A binder to this site on a polyketide cyclase from Halobacteria faces a mixed surface. Loops rich in proline and nonpolar side chains lie beside a helix bearing both hydrophobic and charged groups, and any polar group that gives up water on contact needs a new partner. The binder is a 63-residue minibinder.

Target sequence: MREVTVSRTIDVSPATLQKRLDPATIIEAEGSFTVVDIDEDETTGATTVVASGPGMQLPLEFEEREDAIYYTQAGEQGPFSHMETWLEFESMAERMQGQDQQQGRQQDPQQQHSQTHLTLRSAVSLAAPLPFGDRIAAWKRKGELQRALETFAEELE

Starting binder sequence: DDDDDDDDEERDRLLRQLTRIVRYLSGDDPDRAYKLVRFTVKKYGGSEKFRKRVRRILSYVSQ

Predicted starting complex, target first:
Amino acid sequence: MREVTVSRTIDVSPATLQKRLDPATIIEAEGSFTVVDIDEDETTGATTVVASGPGMQLPLEFEEREDAIYYTQAGEQGPFSHMETWLEFESMAERMQGQDQQQGRQQDPQQQHSQTHLTLRSAVSLAAPLPFGDRIAAWKRKGELQRALETFAEELE
Amino acid sequence: DDDDDDDDEERDRLLRQLTRIVRYLSGDDPDRAYKLVRFTVKKYGGSEKFRKRVRRILSYVSQ
């Protein structure tokens, strides 16, 4: 199991950004799969997504949380034995408070409530016993998440 | 036929899993993914027939 984390400031508020990031937007911004089916289970509140790639399908389960979106690989059809991903939304105002805002020495705070510090975090393992496979999968996930952040900044700001 | 490599449904399942993994990994850095997977299968793989099938799959993803 390996974990990767990437983050970026995006010039839109956390509530707006989270509302605009639906499962298809997220998965397709990563650049490896195309969403071919979405099913919302009203009984559990979970959203099931089927993504399609070169010669494979990747079923995913999405869950919306307060200030976060979570998804994971469903079943054993995809390339992972385990994959979880978190999108974590924090306003720049909240982030600056966590860094000990000092008296009389502030950066300009008036835009911090309209900006998001978006963090993407993913934990992965491959479905087969390959040495160093988890490290390679983590490297690829990092590239996918970086592409997603760039796409979000270009298209959702 | 003393060689177990052709008769096992588990071998066919492993080949399908490896095919999916190789296709997934090779999209961004096919040379690194190809070399590591090829080395892994050579060291830990089964019969030479199984290794030949895996090498054929890897040649498709390496260009």

All structures and binding outcomes here are computational predictions, not measurements. Each candidate edits the best binder so far, called the parent. The starting design has no reliable modeled placement on the target.

## Candidate 1

Arg20 to Lys, in the binder's first helix, is predicted to be neutral for binding. The positive charge is conserved and the binder still has no reliable placement, so the parent stays.

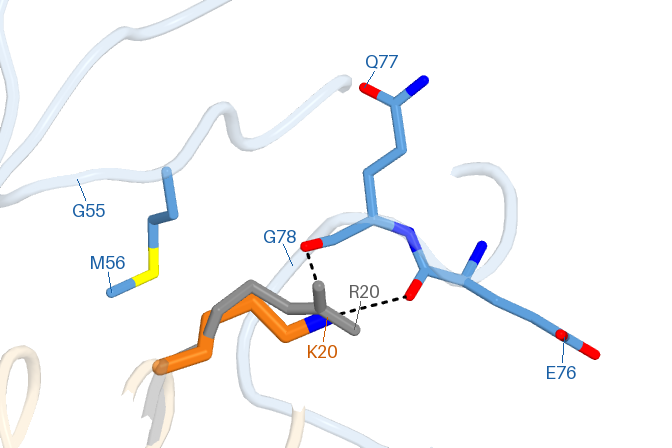
Arg20 to Lys near target Met56 and Glu76, with the old side chain gray, the new one orange and target residues blue. The close-ups each come from a single predicted structure, whose polar contacts are dashed; the discussion ignores those that don't recur across predictions.

## Candidate 2

With Arg20 to Met and Arg23 to Gln, predicted binding is about the same as the parent's. Removing two positive charges from the first helix yields no defined complex, and neither edit is kept.

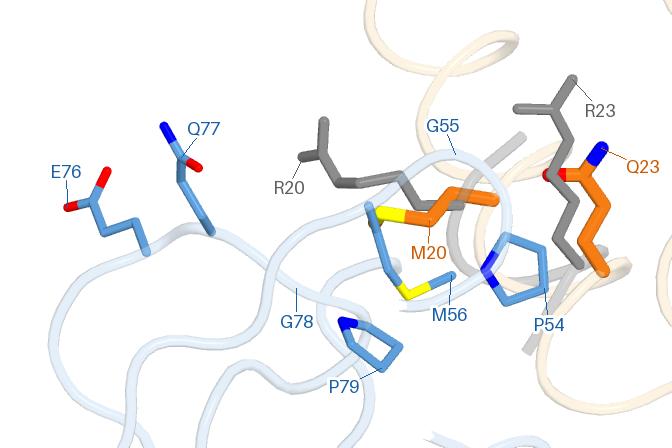
Arg20 to Met and Arg23 to Gln, with target Pro54, Met56 and Pro79.

## Candidate 3

Modeling Leu36 to Phe, in the second helix, appears to leave binding unaffected. The larger, aromatic side chain does not settle the binder's position, and Leu36 remains.

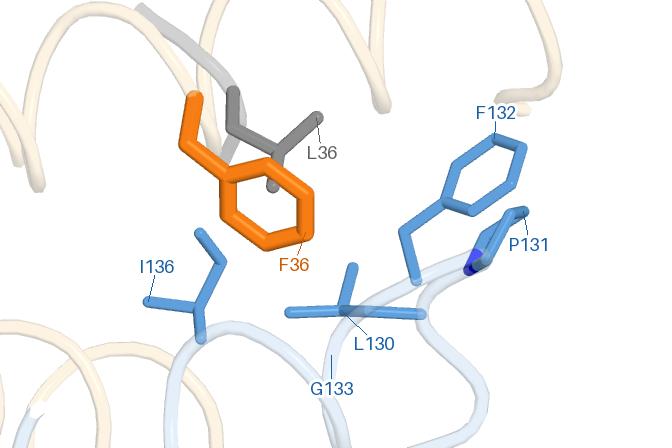
Leu36 to Phe, with target Leu130, Phe132 and Ile136.

## Candidate 4

Gln17 to Tyr with Arg20 to His is computed to be neutral. Despite two new rings on the first helix, placement stays uncertain, and the starting design remains the parent.

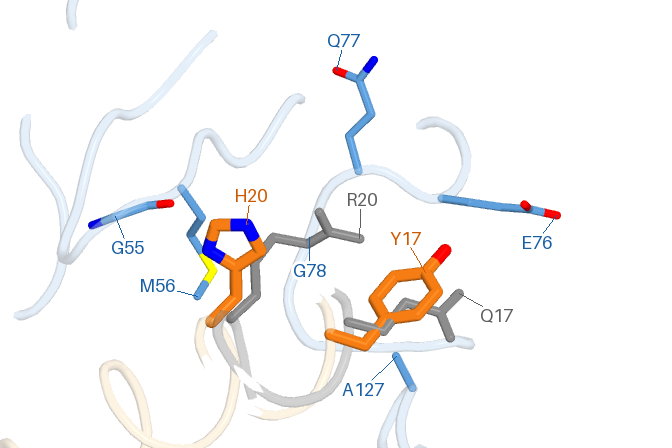
Gln17 to Tyr and Arg20 to His, with target Met56, Glu76 and Ala127.

## Candidate 5

With Tyr24 to Trp and Phe39 to Ala, the binder is predicted to bind more tightly, and it becomes the parent. A defined interface now appears. Trp24 lies against target Phe33, Pro79, Phe80, Ala137, Lys140, Arg141 and Glu144, hydrogen-bonding to Glu144 and, through its backbone, to Lys140. Ala39 rests on target Pro131.

The broad indole plausibly suits this partly aromatic, partly charged pocket, while the small methyl group may let the second helix approach the target loop. The credit cannot be divided between them.

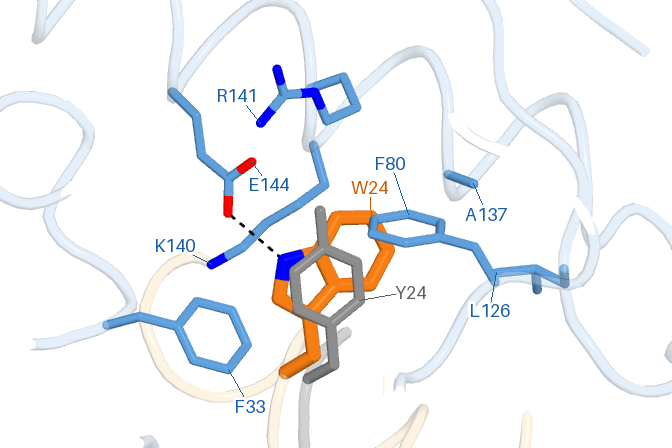
Tyr24 to Trp, with target Phe33, Phe80, Lys140 and Glu144.

## Candidate 6

Modeled together, Arg32 to Lys and Thr40 to Leu, both in the second helix, appear to impair binding. Arg32 touches target Ile136 and Trp139, whereas Lys reaches only Ile136. Leu40 fails to keep the threonine's contact with target Leu130, and binder Ala39 leaves target Pro131. Either edit could disturb how this helix sits, and both are dropped.

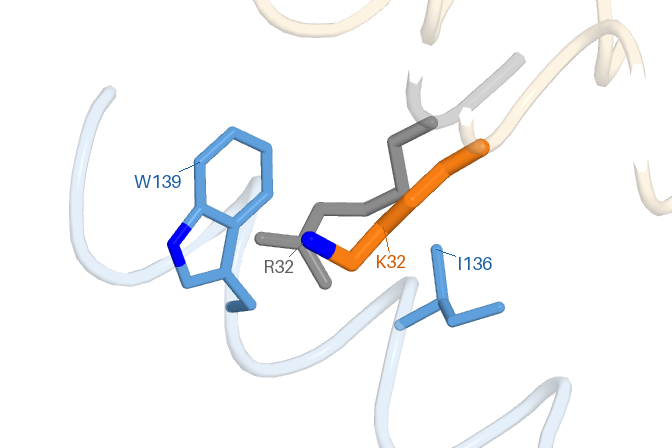
Arg32 to Lys, with target Ile136 and Trp139.

## Candidate 7

Gln17 to Glu with Leu18 to Phe is predicted to be strongly unfavorable. In the parent, these first-helix residues touch target Ala128 and Leu130, respectively, but the candidate has no reliable placement at all. A charge beside the nonpolar loop or crowding by the ring could be responsible. The parent stays.

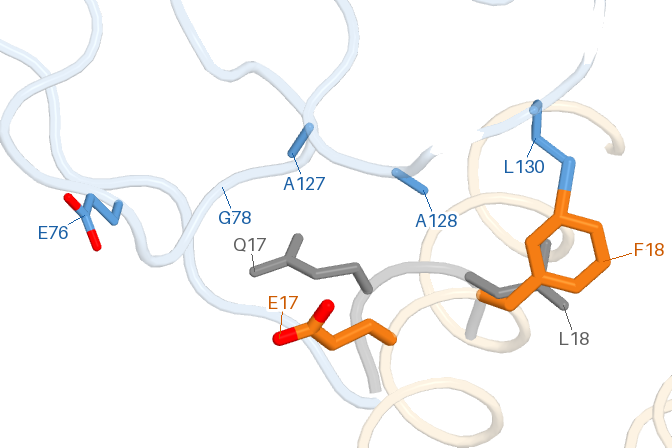
Gln17 to Glu and Leu18 to Phe, with target Ala128 and Leu130.

## Candidate 8

With Ala39 to Tyr, predicted binding is looser. Tyrosine loses alanine's contact with target Pro131 and makes no lasting one of its own. Binder Lys43 also leaves Pro131, and binder Tyr44 loses its hydrogen bond to the target Pro129 backbone. Although the first helix gains some contacts, the ring probably pushes the second away from the loop. Ala39 is retained.

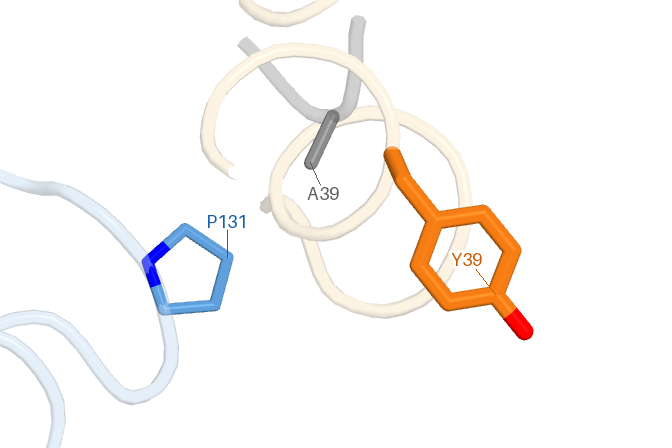
Ala39 to Tyr, with target Pro131.

## Candidate 9

Modeling Ala39 to Gln with Thr40 to Tyr appears to impair binding. Tyr40 preserves the contact with target Leu130, but Gln39 only grazes target Pro131, and binder Lys43 loses it. This is consistent with limited room at position 39, though Tyr40 may contribute. Neither edit is kept.

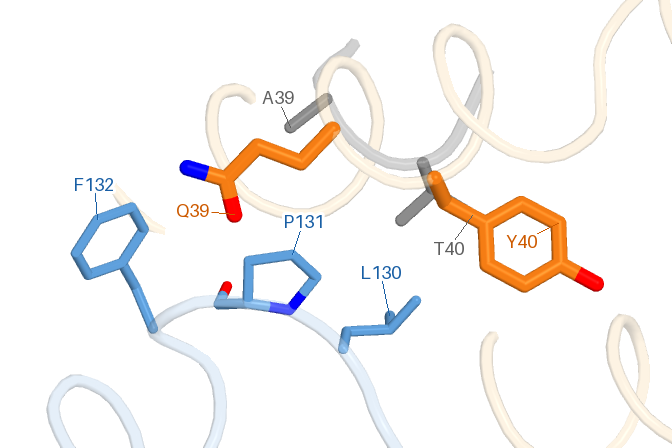
Ala39 to Gln and Thr40 to Tyr, with target Leu130 and Pro131.

## Candidate 10

Leu14 to Ile, in the first helix, is predicted to be favorable and is carried forward. Leucine only brushes target Ala128 and Leu130, whereas isoleucine sits against Pro129 and Leu130. The two are isomers, so the gain likely reflects shape, with branching nearer the backbone fitting this loop better.

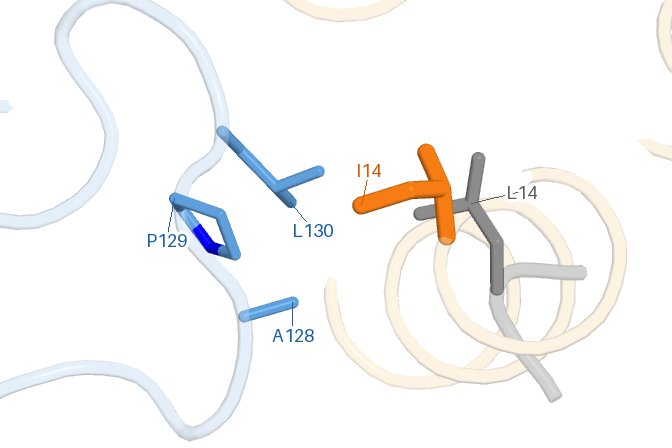
Leu14 to Ile, with target Ala128, Pro129 and Leu130.

## Candidate 11

With Gln17 to Lys, the binder is expected to bind more loosely. Glutamine lies against target Ala127 and Ala128; lysine keeps Ala128 and hydrogen-bonds to the Ala127 backbone. However, binder Ile14 and Ile21 both lose target Leu130, suggesting that the new bond costs nonpolar packing. Gln17 stays.

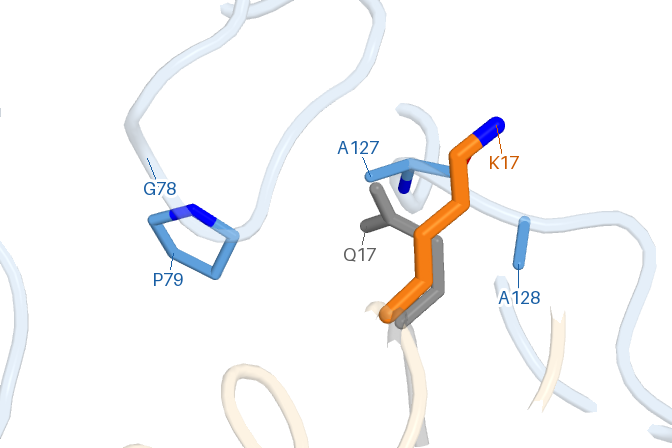
Gln17 to Lys, with target Pro79, Ala127 and Ala128.

## Candidate 12

Modeled together, Ile14 to Met and Arg20 to Asn appear to impair binding severely. Asn20 improves on arginine's glancing contacts, meeting target Met56 and Pro79 and hydrogen-bonding to the Gln77 backbone. Met14, however, loses isoleucine's hold on target Pro129 and Leu130. That loss is a plausible cause, though it is not isolated. The parent is unchanged.

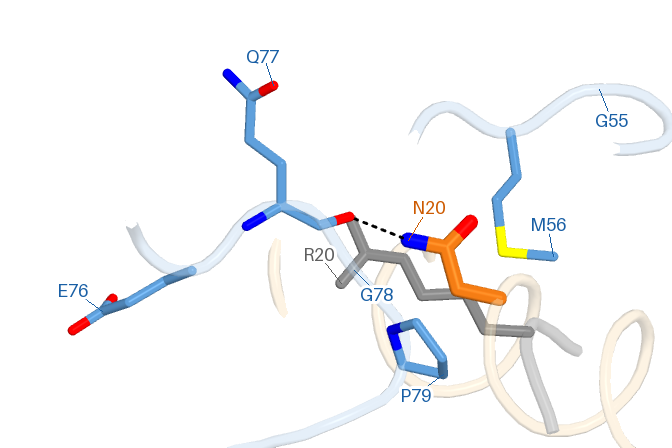
Arg20 to Asn, with target Met56, Gln77 and Pro79.

## Candidate 13

Arg32 to Ile with Lys43 to Leu is computed to be unfavorable, and both are dropped. Ile32 keeps target Trp139 and adds Ile136, while Leu43 touches target Pro131 as lysine does. Binder Ile14 loses target Leu130, but the contacts at the edited positions do not explain the decline.

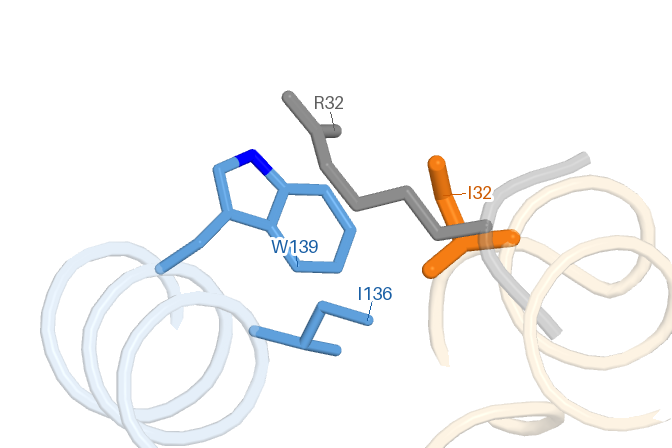
Arg32 to Ile, with target Ile136 and Trp139.

## Candidate 14

With Arg20 to Ile and Lys35 to Phe, predicted binding is tighter, and both edits enter the parent. Where arginine only skims the target, Ile20 settles on Met56 and Pro79. In the second helix, Phe35 meets target Phe132, whereas lysine has no lasting partner. Binder Gln17 also gains a hydrogen bond to the target Pro79 backbone. Both edits put nonpolar side chains against nonpolar surface, and either or both may account for the gain.

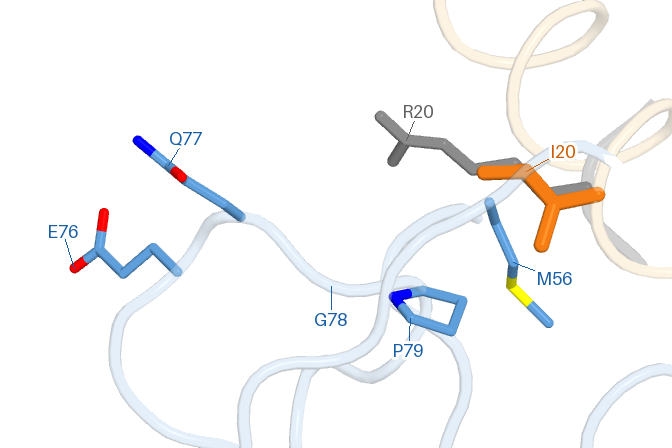
Arg20 to Ile, with target Met56 and Pro79.

## Candidate 15

Modeling Gly27 to Gln, late in the first helix, appears to leave binding about the same. Glycine makes no steady contact, while glutamine touches target Ser32 and Pro54 and hydrogen-bonds to Lys140 and the Ser32 backbone. These gains may be offset as binder Gln17 loses its bond to target Pro79 and, along with binder Leu18, its contact with target Leu130. Gly27 remains.

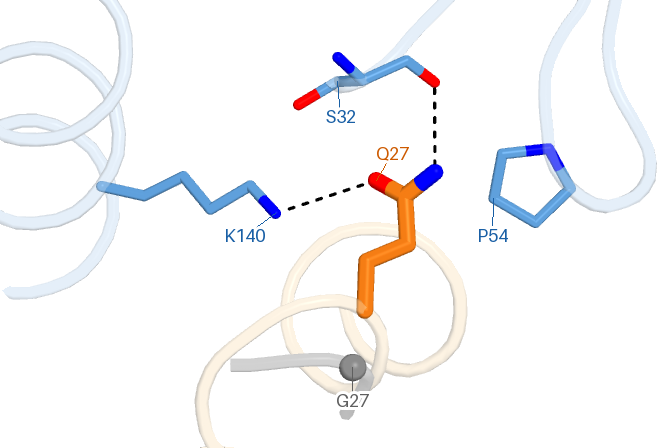
Gly27 to Gln, with target Ser32, Pro54 and Lys140.

## Candidate 16

Gln17 to Lys with Asp29 to Ser is predicted to be unfavorable. Ser29, in the loop between the binder's helices, keeps aspartate's contact with target Trp139. Lys17 trades glutamine's hydrogen bonds to the target backbone at Pro79 and Ala128 for one at Glu76, and binder positions 14, 17 and 18 all lose target Leu130. The resemblance to candidate 11 implicates the lysine. Neither edit is kept.

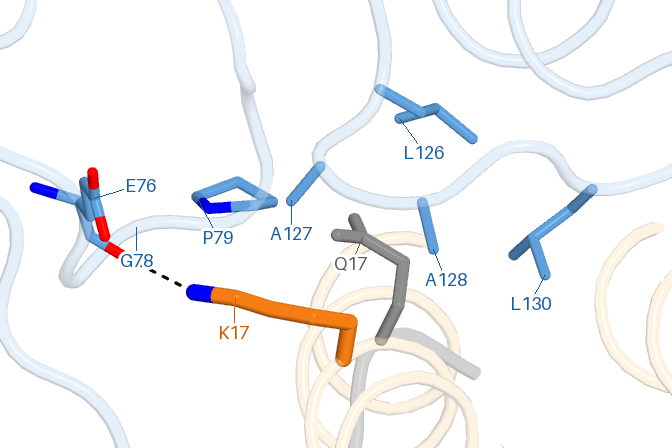
Gln17 to Lys, with target Glu76, Pro79, Ala128 and Leu130.

## Candidate 17

With Trp24 to Tyr and Phe35 to Lys, predicted binding is far looser. Tyr24 retains both hydrogen bonds and touches target Pro79, but loses Met56, Ala137 and Arg141. Lys35 gives up target Phe132. Reduced nonpolar coverage at both sites is the likely cost, in unknown proportions, and the parent stays.

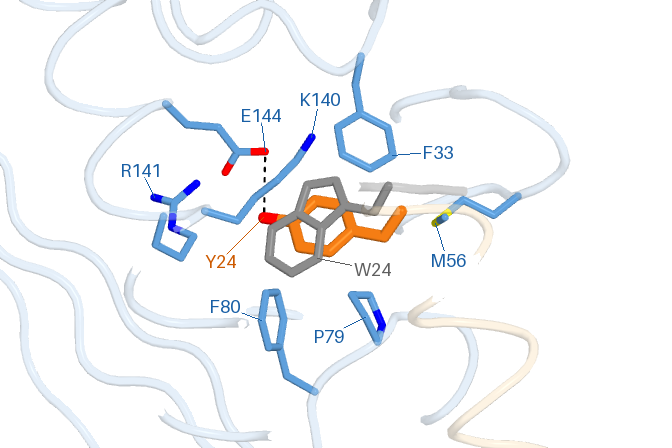
Trp24 to Tyr, with target Phe33, Met56, Arg141 and Glu144.

## Candidate 18

Modeling Leu25 to Val, in the first helix, appears to enhance binding, and the edit is adopted. Leucine touches target Ile136, Trp139 and Lys140, while valine touches only Ile136. Binder Asp28 now lies against Lys140, so the shorter side chain may allow a closer fit, although the contacts explain the gain only in part.

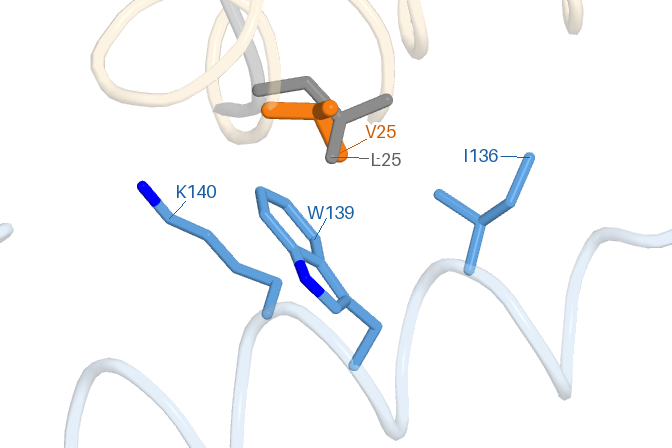
Leu25 to Val, with target Ile136, Trp139 and Lys140.

## Candidate 19

Ala39 to Ile is predicted to be strongly unfavorable. Isoleucine keeps target Pro131 but exchanges Phe132 for Leu130. On the first helix, binder Arg13 loses target Ala127 and Ala128, and binder Ile14 loses target Pro129. Even nonpolar bulk here seems to shift the binder along the loop, and Ala39 is retained.

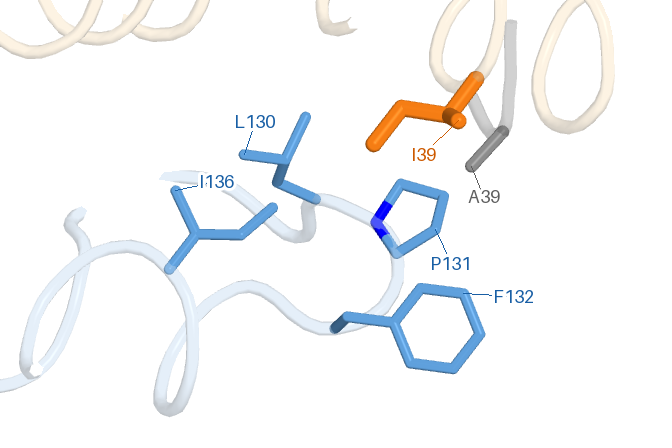
Ala39 to Ile, with target Leu130, Pro131 and Phe132.

## The resulting design

Candidate 18 is the best overall, with a confidently modeled interface and far better predicted binding than the start. It carries Leu14 to Ile, Arg20 to Ile, Tyr24 to Trp, Leu25 to Val, Lys35 to Phe and Phe39 to Ala.

Final binder sequence: DDDDDDDDEERDRILRQLTIIVRWVSGDDPDRAYFLVRATVKKYGGSEKFRKRVRRILSYVSQ

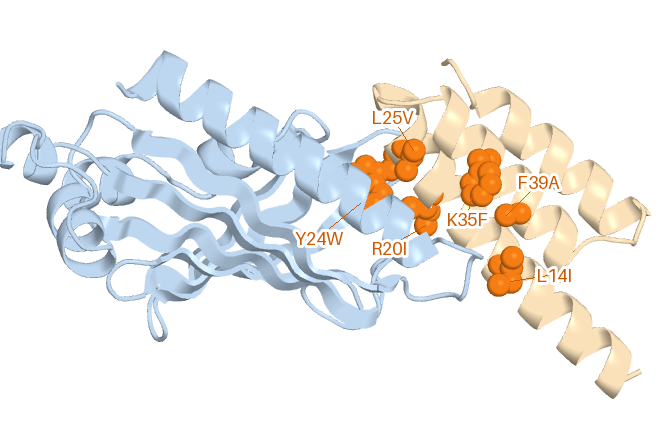
The whole final complex, with the target pale blue, the binder pale orange and side chains that differ from the start as orange spheres.

The predictions favor a first helix centered on Trp24, whose large ring spans target Phe33, Phe80 and the helix bearing Lys140 and Glu144. Around it they favor compact, branched side chains: Ile14 on target Pro129 and Leu130, Val25 on target Ile136 and, with its contribution not isolated, Ile20 on target Met56 and Pro79. Polar support comes from binder Gln17, which hydrogen-bonds to the target backbone, and binder Asp28, which forms salt bridges with target Lys140 and Arg147.

On the second helix, the predictions favor a small residue at position 39, against target Pro131 and Phe132, with aromatic Phe35 also meeting Phe132 in the best design. They disfavor bulk at 39, lysine at 17, and generally edits that gain a local contact while loosening the hold on the target loop from Ala127 to Phe132.